# Fitting a helical minibinder to an HNH protein

A site that mixes greasy and charged side chains poses a double problem: a binder must cover the nonpolar surface without stranding charges away from water or a partner. This site, on an HNH domain-containing protein from the Terrabacteria group, sets aromatic rings among lysines, arginines and glutamines.

Target sequence, possibly one domain of the protein: MACELCEREVEHLTVHHLIPKQKKGHHGPKINICSACHRQIHNLFDNTRLAQELNSVEKLRNEPQMQKFITWVRKQNPHKRVKVHPHKG

Starting minibinder, 89 residues: GEEAEIQRDIADMLDFADAVVTEAERRGNRAKRKAMRTITAFFEETSSLSARALRLMMTRLIARLRGRGMDTSRLERTARRMIRRAASR

Every structure and outcome here was predicted by computer, and none was tested at the bench. Each design was made from the best design so far, and its changes, always to the binder, were kept only if it ranked higher.

## Design 1: Asp9Trp

Asp9, in the binder's first helix, formed a salt bridge with target Lys75. Grafting Asp9Trp onto the starting design loosened its predicted grip. No reliable binding arrangement emerged, so blaming the bulky, uncharged ring is only an inference.

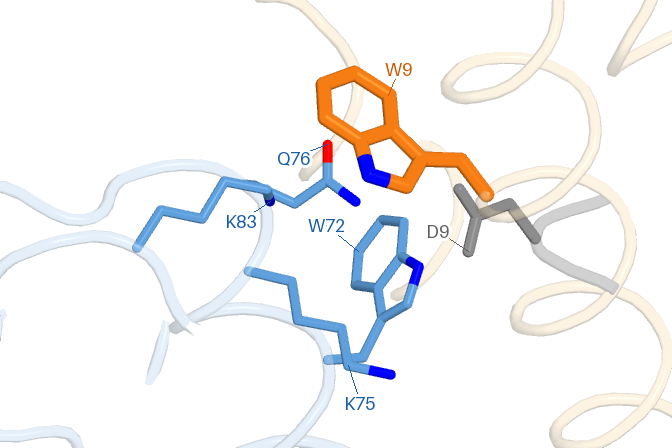
Asp9Trp near target Trp72, Lys75 and Gln76, with the old side chain gray, the new one orange and target residues blue. These views use one predicted model apiece and draw its polar contacts as dashes; the text follows the consensus of the predictions, so the two can differ.

## Design 2: Glu45His

Glu45, in the second helix, paired with target Arg8 and rested against Ala36. The binder with Glu45His was predicted to underperform the start. Its placement was uncertain, but histidine may have been a poor substitute for a negative charge near arginine.

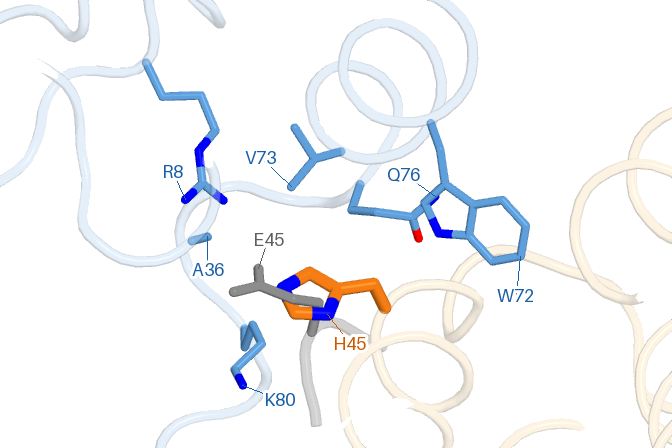
Glu45His with target Arg8, Ala36 and Val73.

## Design 3: Asp9Phe + Ala19Ile

Along the first helix, Asp9 paired with target Lys75, while Ala19 only grazed target Leu44 and Gln65. Benchmarked against the start, the Asp9Phe + Ala19Ile variant ranked lower for predicted binding. Both changes added greasy bulk, and with no trustworthy structure or separate tests, neither could be singled out.

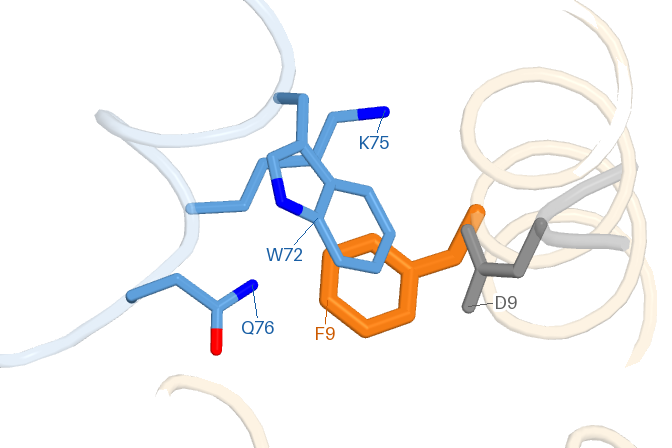
Asp9Phe beside target Trp72, Lys75 and Gln76.

## Design 4: Asp9Tyr + Phe42Asn

This pair replaced the acid facing target Lys75 and a second-helix ring lying against target Gln40 and Phe69. The variant's computed affinity decreased, and its position on the target was unresolved. Every aromatic tried at position 9 had now accompanied a loss, although Phe42Asn may have contributed here.

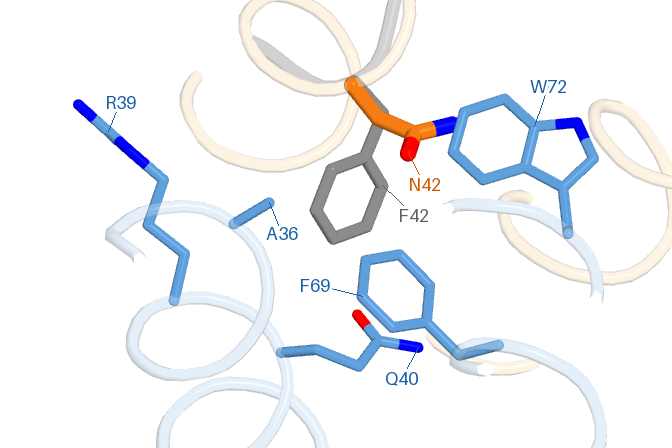
Phe42Asn, overlaid on the earlier pose, with target Gln40, Phe69 and Trp72.

## Design 5: Glu45Asp

Glu45Asp kept the charge that paired with target Arg8 but shortened the side chain by one carbon. According to the model, it probably impaired binding. No dependable contacts could be read, but together with the histidine result, this suggested that both reach and charge mattered.

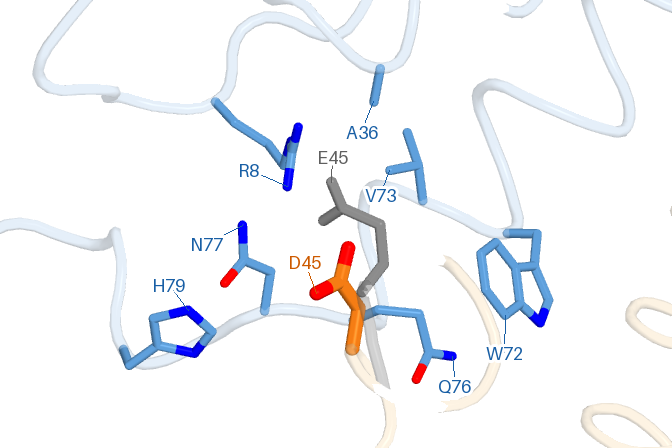
Glu45Asp with target Arg8, Ala36 and Val73.

## Design 6: Ala19Phe

Ala19 offered just a methyl group to target Leu44 and Gln65. The forecast was that, should Ala19Phe be made, recognition of the target would deteriorate. The complex could not be modelled with confidence. Limited room would fit both this result and the earlier design containing isoleucine, and the start remained the best design so far.

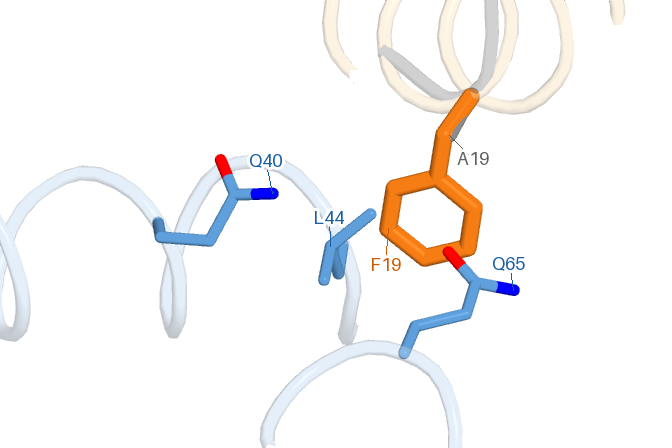
Ala19Phe, overlaid on the earlier pose, near target Gln40, Leu44 and Gln65.

## Design 7: Phe42Ala

Phe42 pressed its ring against target Gln40 and Phe69. Grafting Phe42Ala onto the start greatly improved its predicted grip, and the change was carried forward.

Ala42 still touched Phe69, but the binder shifted. Its Ala19 now met target Lys68, its Glu23 met target Gln65, and its Thr38 gained a backbone hydrogen bond with target Gln40. The ring had probably been propping the surfaces apart: a residue can make contacts of its own while preventing better ones elsewhere.

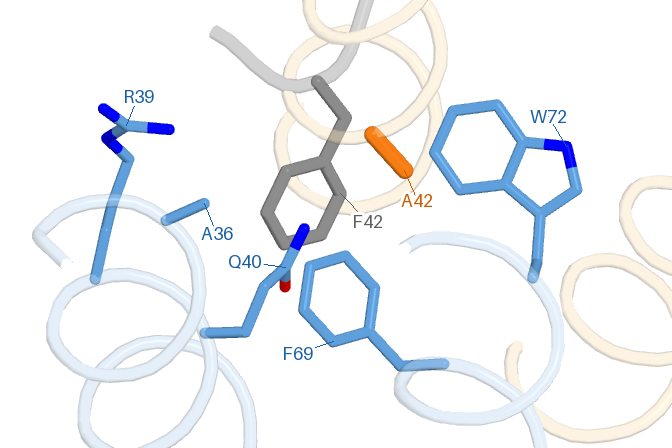
Phe42Ala among target Gln40, Phe69 and Trp72.

## Design 8: Ser47Ala

Ser47 sat in a binder loop with no lasting hold on the target. The binder with Ser47Ala roughly matched the best design so far in predicted binding. Alanine found no steady partner either, which likely explained the indifference, and serine stayed.

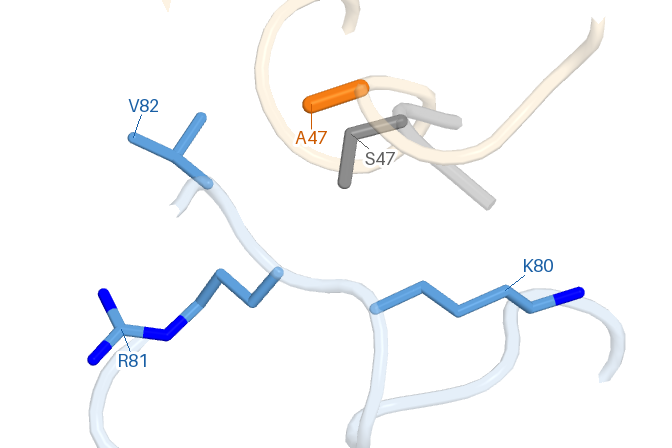
Ser47Ala with target Lys80, Arg81 and Val82.

## Design 9: Asp12Trp + Asp15Trp

In the first helix, Asp12 touched target Trp72 and paired with Lys75, while Asp15 lay against target Lys68 in another salt bridge. Set against the best design so far, the double tryptophan variant ranked far lower for modelled binding. No convincing complex emerged. Lost charge or added bulk at either position could have been responsible.

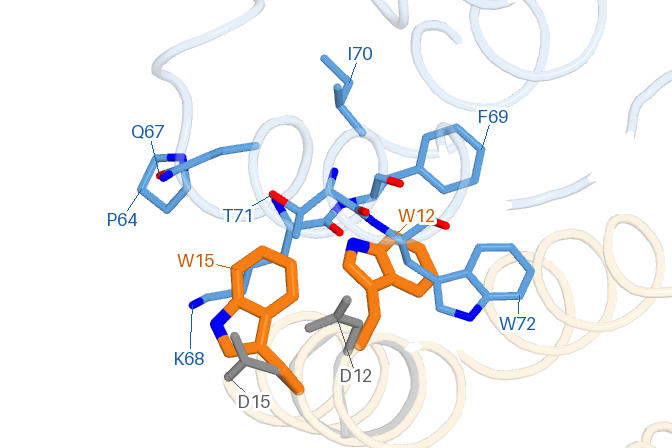
Asp12Trp + Asp15Trp, overlaid on the earlier pose, with target Lys68, Thr71 and Trp72.

## Design 10: Asp12Tyr

Here only Asp12, the partner of target Trp72 and Lys75, was replaced. The Asp12Tyr variant's predicted affinity decreased sharply. Its placement was too uncertain to show why, though in this version of the binder the ring may have been hard to accommodate.

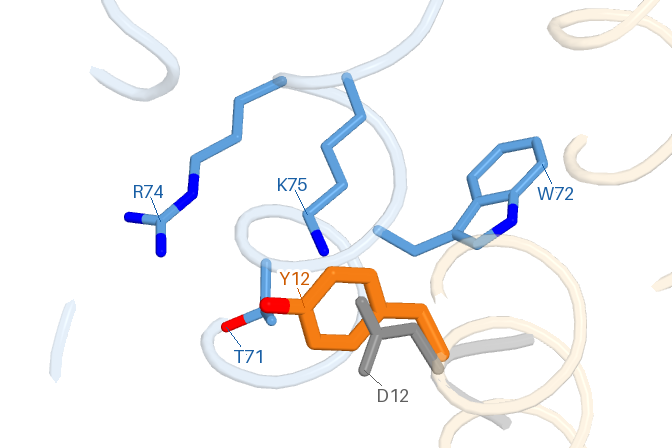
Asp12Tyr, overlaid on the earlier pose, near target Thr71, Trp72 and Lys75.

## Design 11: Asp15Leu + Arg85Lys

Asp15 paired with target Lys68, whereas Arg85, in the binder's fourth helix, had no regular target partner. Together, Asp15Leu + Arg85Lys were predicted to impair binding severely. Leu15 hardly reached Lys68 and Lys85 stayed unengaged, although binder Asp9 gained contact with target Lys75. Losing the interface acid seemed the likelier cause, but it was not tested alone.

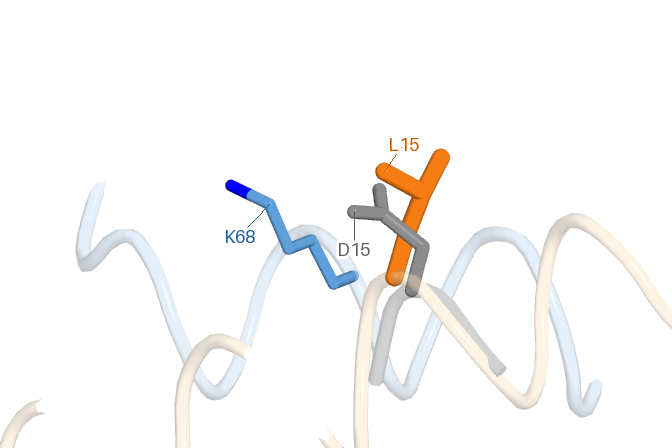
Asp15Leu beside target Lys68.

## Design 12: Asp15Glu

This change lengthened the acid facing target Lys68. Should Asp15Glu be made, the model indicated, recognition would continue about unaltered, so aspartate stayed. Glu15 only brushed Lys68, much as leucine had. The contrast suggested that negative charge near this lysine mattered more than a close salt bridge.

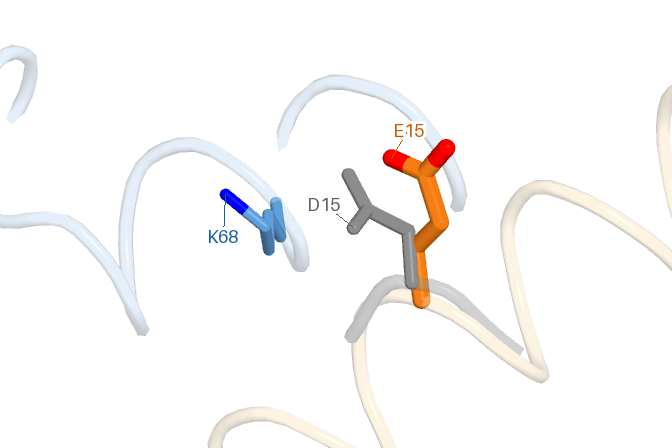
Asp15Glu beside target Lys68.

## Design 13: Asp9Gln

In the shifted binder, Asp9 only skimmed target Trp72, Lys75 and Gln76. Adding Asp9Gln to the best design so far improved its computed grip, and the change was kept. Gln9 formed a hydrogen bond with target Gln76, and binder Ala19 settled against target Gln65. A longer, flexible, neutral side chain apparently suited a position that no longer held a salt bridge.

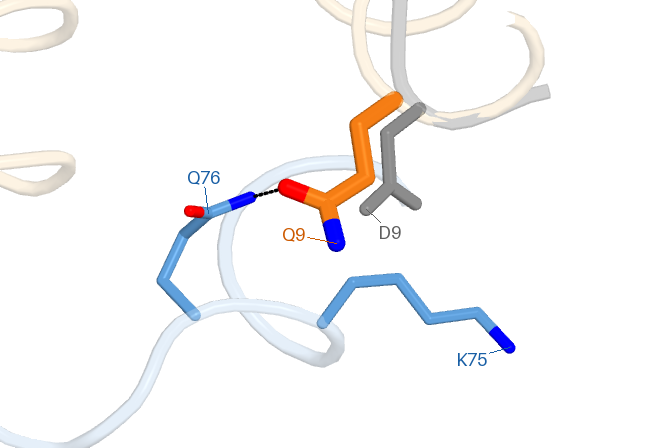
Asp9Gln with target Lys75 and Gln76.

## Design 14: Gln9Met

Gln9Met exchanged the amide bonded to target Gln76 for a nonpolar chain of similar length. This binder was predicted to roughly match the best design so far, so glutamine remained. Met9 made only glancing contact with target Trp72 and Gln76, and binder Ala19 lost its contact with target Gln65. The hydrogen bond thus looked dispensable, and glutamine's advantage may have come from shape or neutrality.

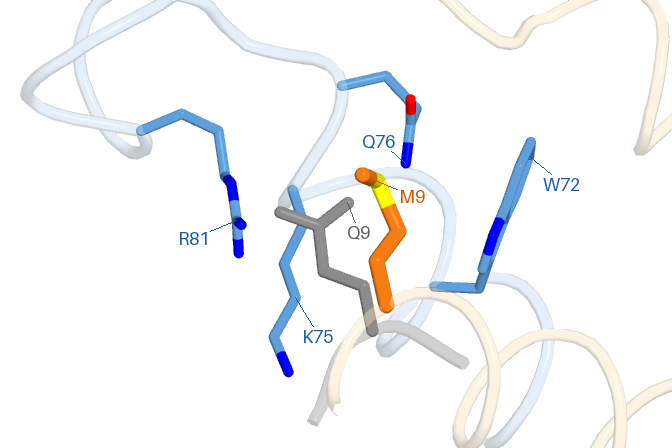
Gln9Met near target Trp72, Lys75 and Gln76.

## Design 15: Asp12Ala

By now Asp12 leaned on target Trp72 without its earlier salt bridge. Benchmarked against the best design so far, the Asp12Ala variant ranked about equally for predicted binding and was not kept. Ala12 touched target Trp72 and Lys75, while binder Ala19 slipped off target Gln65. The charge at position 12 seemed to contribute little at this stage.

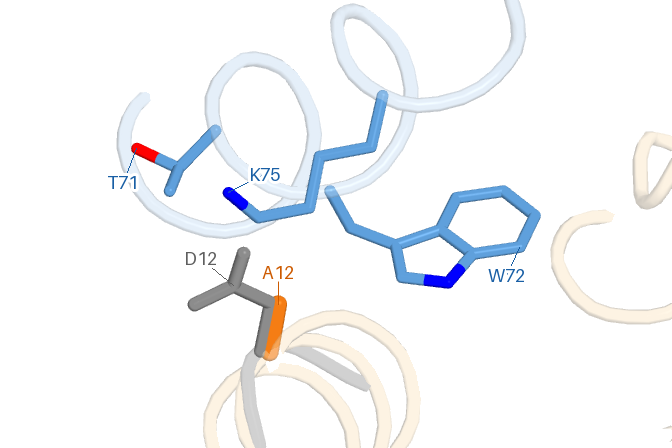
Asp12Ala with target Thr71, Trp72 and Lys75.

## Design 16: Phe16Leu

Phe16, in the first helix, nestled against target Lys68 and Phe69. The Phe16Leu variant's modelled affinity fell steeply.

Leu16 touched Lys68 and Trp72 but no longer Phe69, and the binder moved. Its Thr38 traded a backbone hydrogen bond for other contacts with target Gln40, and its Ala42 reached Trp72, while its Asp12 and Ala19 lost target Trp72 and Gln65, respectively. The flat ring had probably anchored the helix in a way that branched leucine could not.

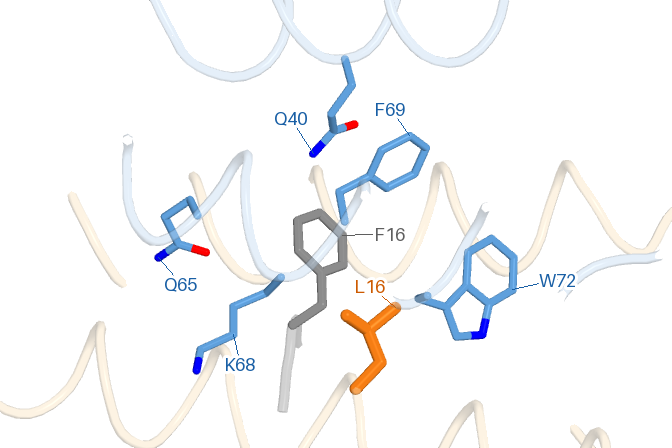
Phe16Leu among target Lys68, Phe69 and Trp72.

## Design 17: Ala51Asn

Ala51, in the third helix, made no sustained contact with the target. Ala51Asn probably made no difference to binding, by the model's estimate, and was left behind. Asn51 also stayed clear, and a new hydrogen bond between binder Ser48 and target Gln76 brought no evident benefit.

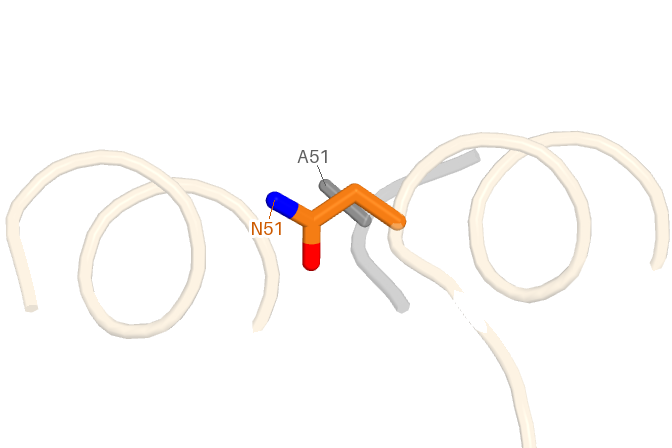
Ala51Asn, with the old binder overlaid on the new pose and no target residue near enough to draw.

## Design 18: Asp12Tyr + Thr46Ala

Asp12 and Thr46 touched target Trp72 from the first and second helices. The prediction was that, should Asp12Tyr + Thr46Ala be made, recognition would improve, and both changes were kept.

Tyr12 spread across target Thr71, Trp72 and Lys75, and Ala46 still touched Trp72, although binder Ala19 lost target Gln65. Tyrosine had fared very badly in Design 10, so context evidently mattered. Trimming position 46 may have made room around Trp72, but Gln9 had also arrived in between, and Thr46Ala was never tried alone.

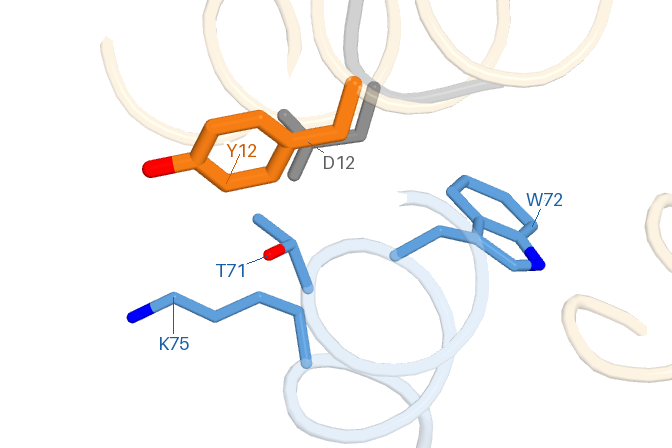
Asp12Tyr with target Thr71, Trp72 and Lys75.

## What this target wants from a binder

The best design overall was Design 18, carrying Asp9Gln + Asp12Tyr + Phe42Ala + Thr46Ala. It ranked far above the start for predicted binding, with a confidently modelled interface.

Final sequence: GEEAEIQRQIAYMLDFADAVVTEAERRGNRAKRKAMRTITAAFEEASSLSARALRLMMTRLIARLRGRGMDTSRLERTARRMIRRAASR

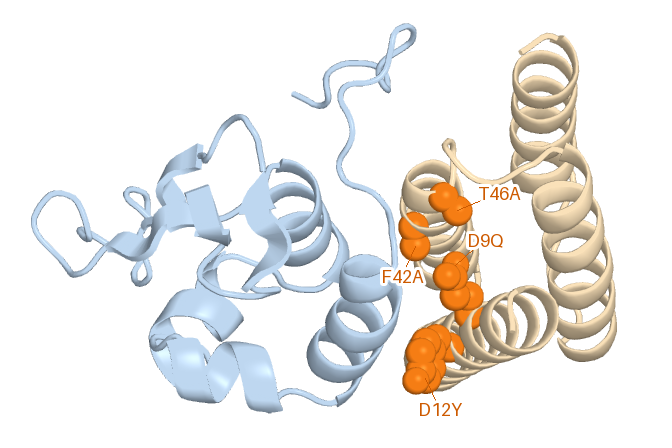
The whole final complex, with the target pale blue, the binder pale orange and side chains that differ from the start as orange spheres.

The predictions favored a binder whose first two helices fit closely around target Phe69 and Trp72. That meant an aromatic ring at binder position 16 and a small side chain at 42, both touching Phe69. Binder Tyr12, Met13 and Ala46, joined by Met57 from the third helix, gathered around Trp72, though tyrosine was favored only alongside Gln9 and Ala46.

Around that core, the predictions favored an acid at position 15 near target Lys68 and a flexible, neutral residue such as glutamine or methionine at 9. Glutamate was preferred at 45, where it finally paired with target Arg39 and Arg81. Binder Thr38 added contacts with target Gln40, Asn43 and Leu44, while the changes at 47 and 51 mattered little.

The choices to avoid, on these predictions, were phenylalanine at 42, leucine at 16 and probably the loss of charge at 15. Aromatics at 9, bulk at 19 and histidine or aspartate at 45 also looked unfavorable, although they were tried only before the binder shifted, and some only in pairs.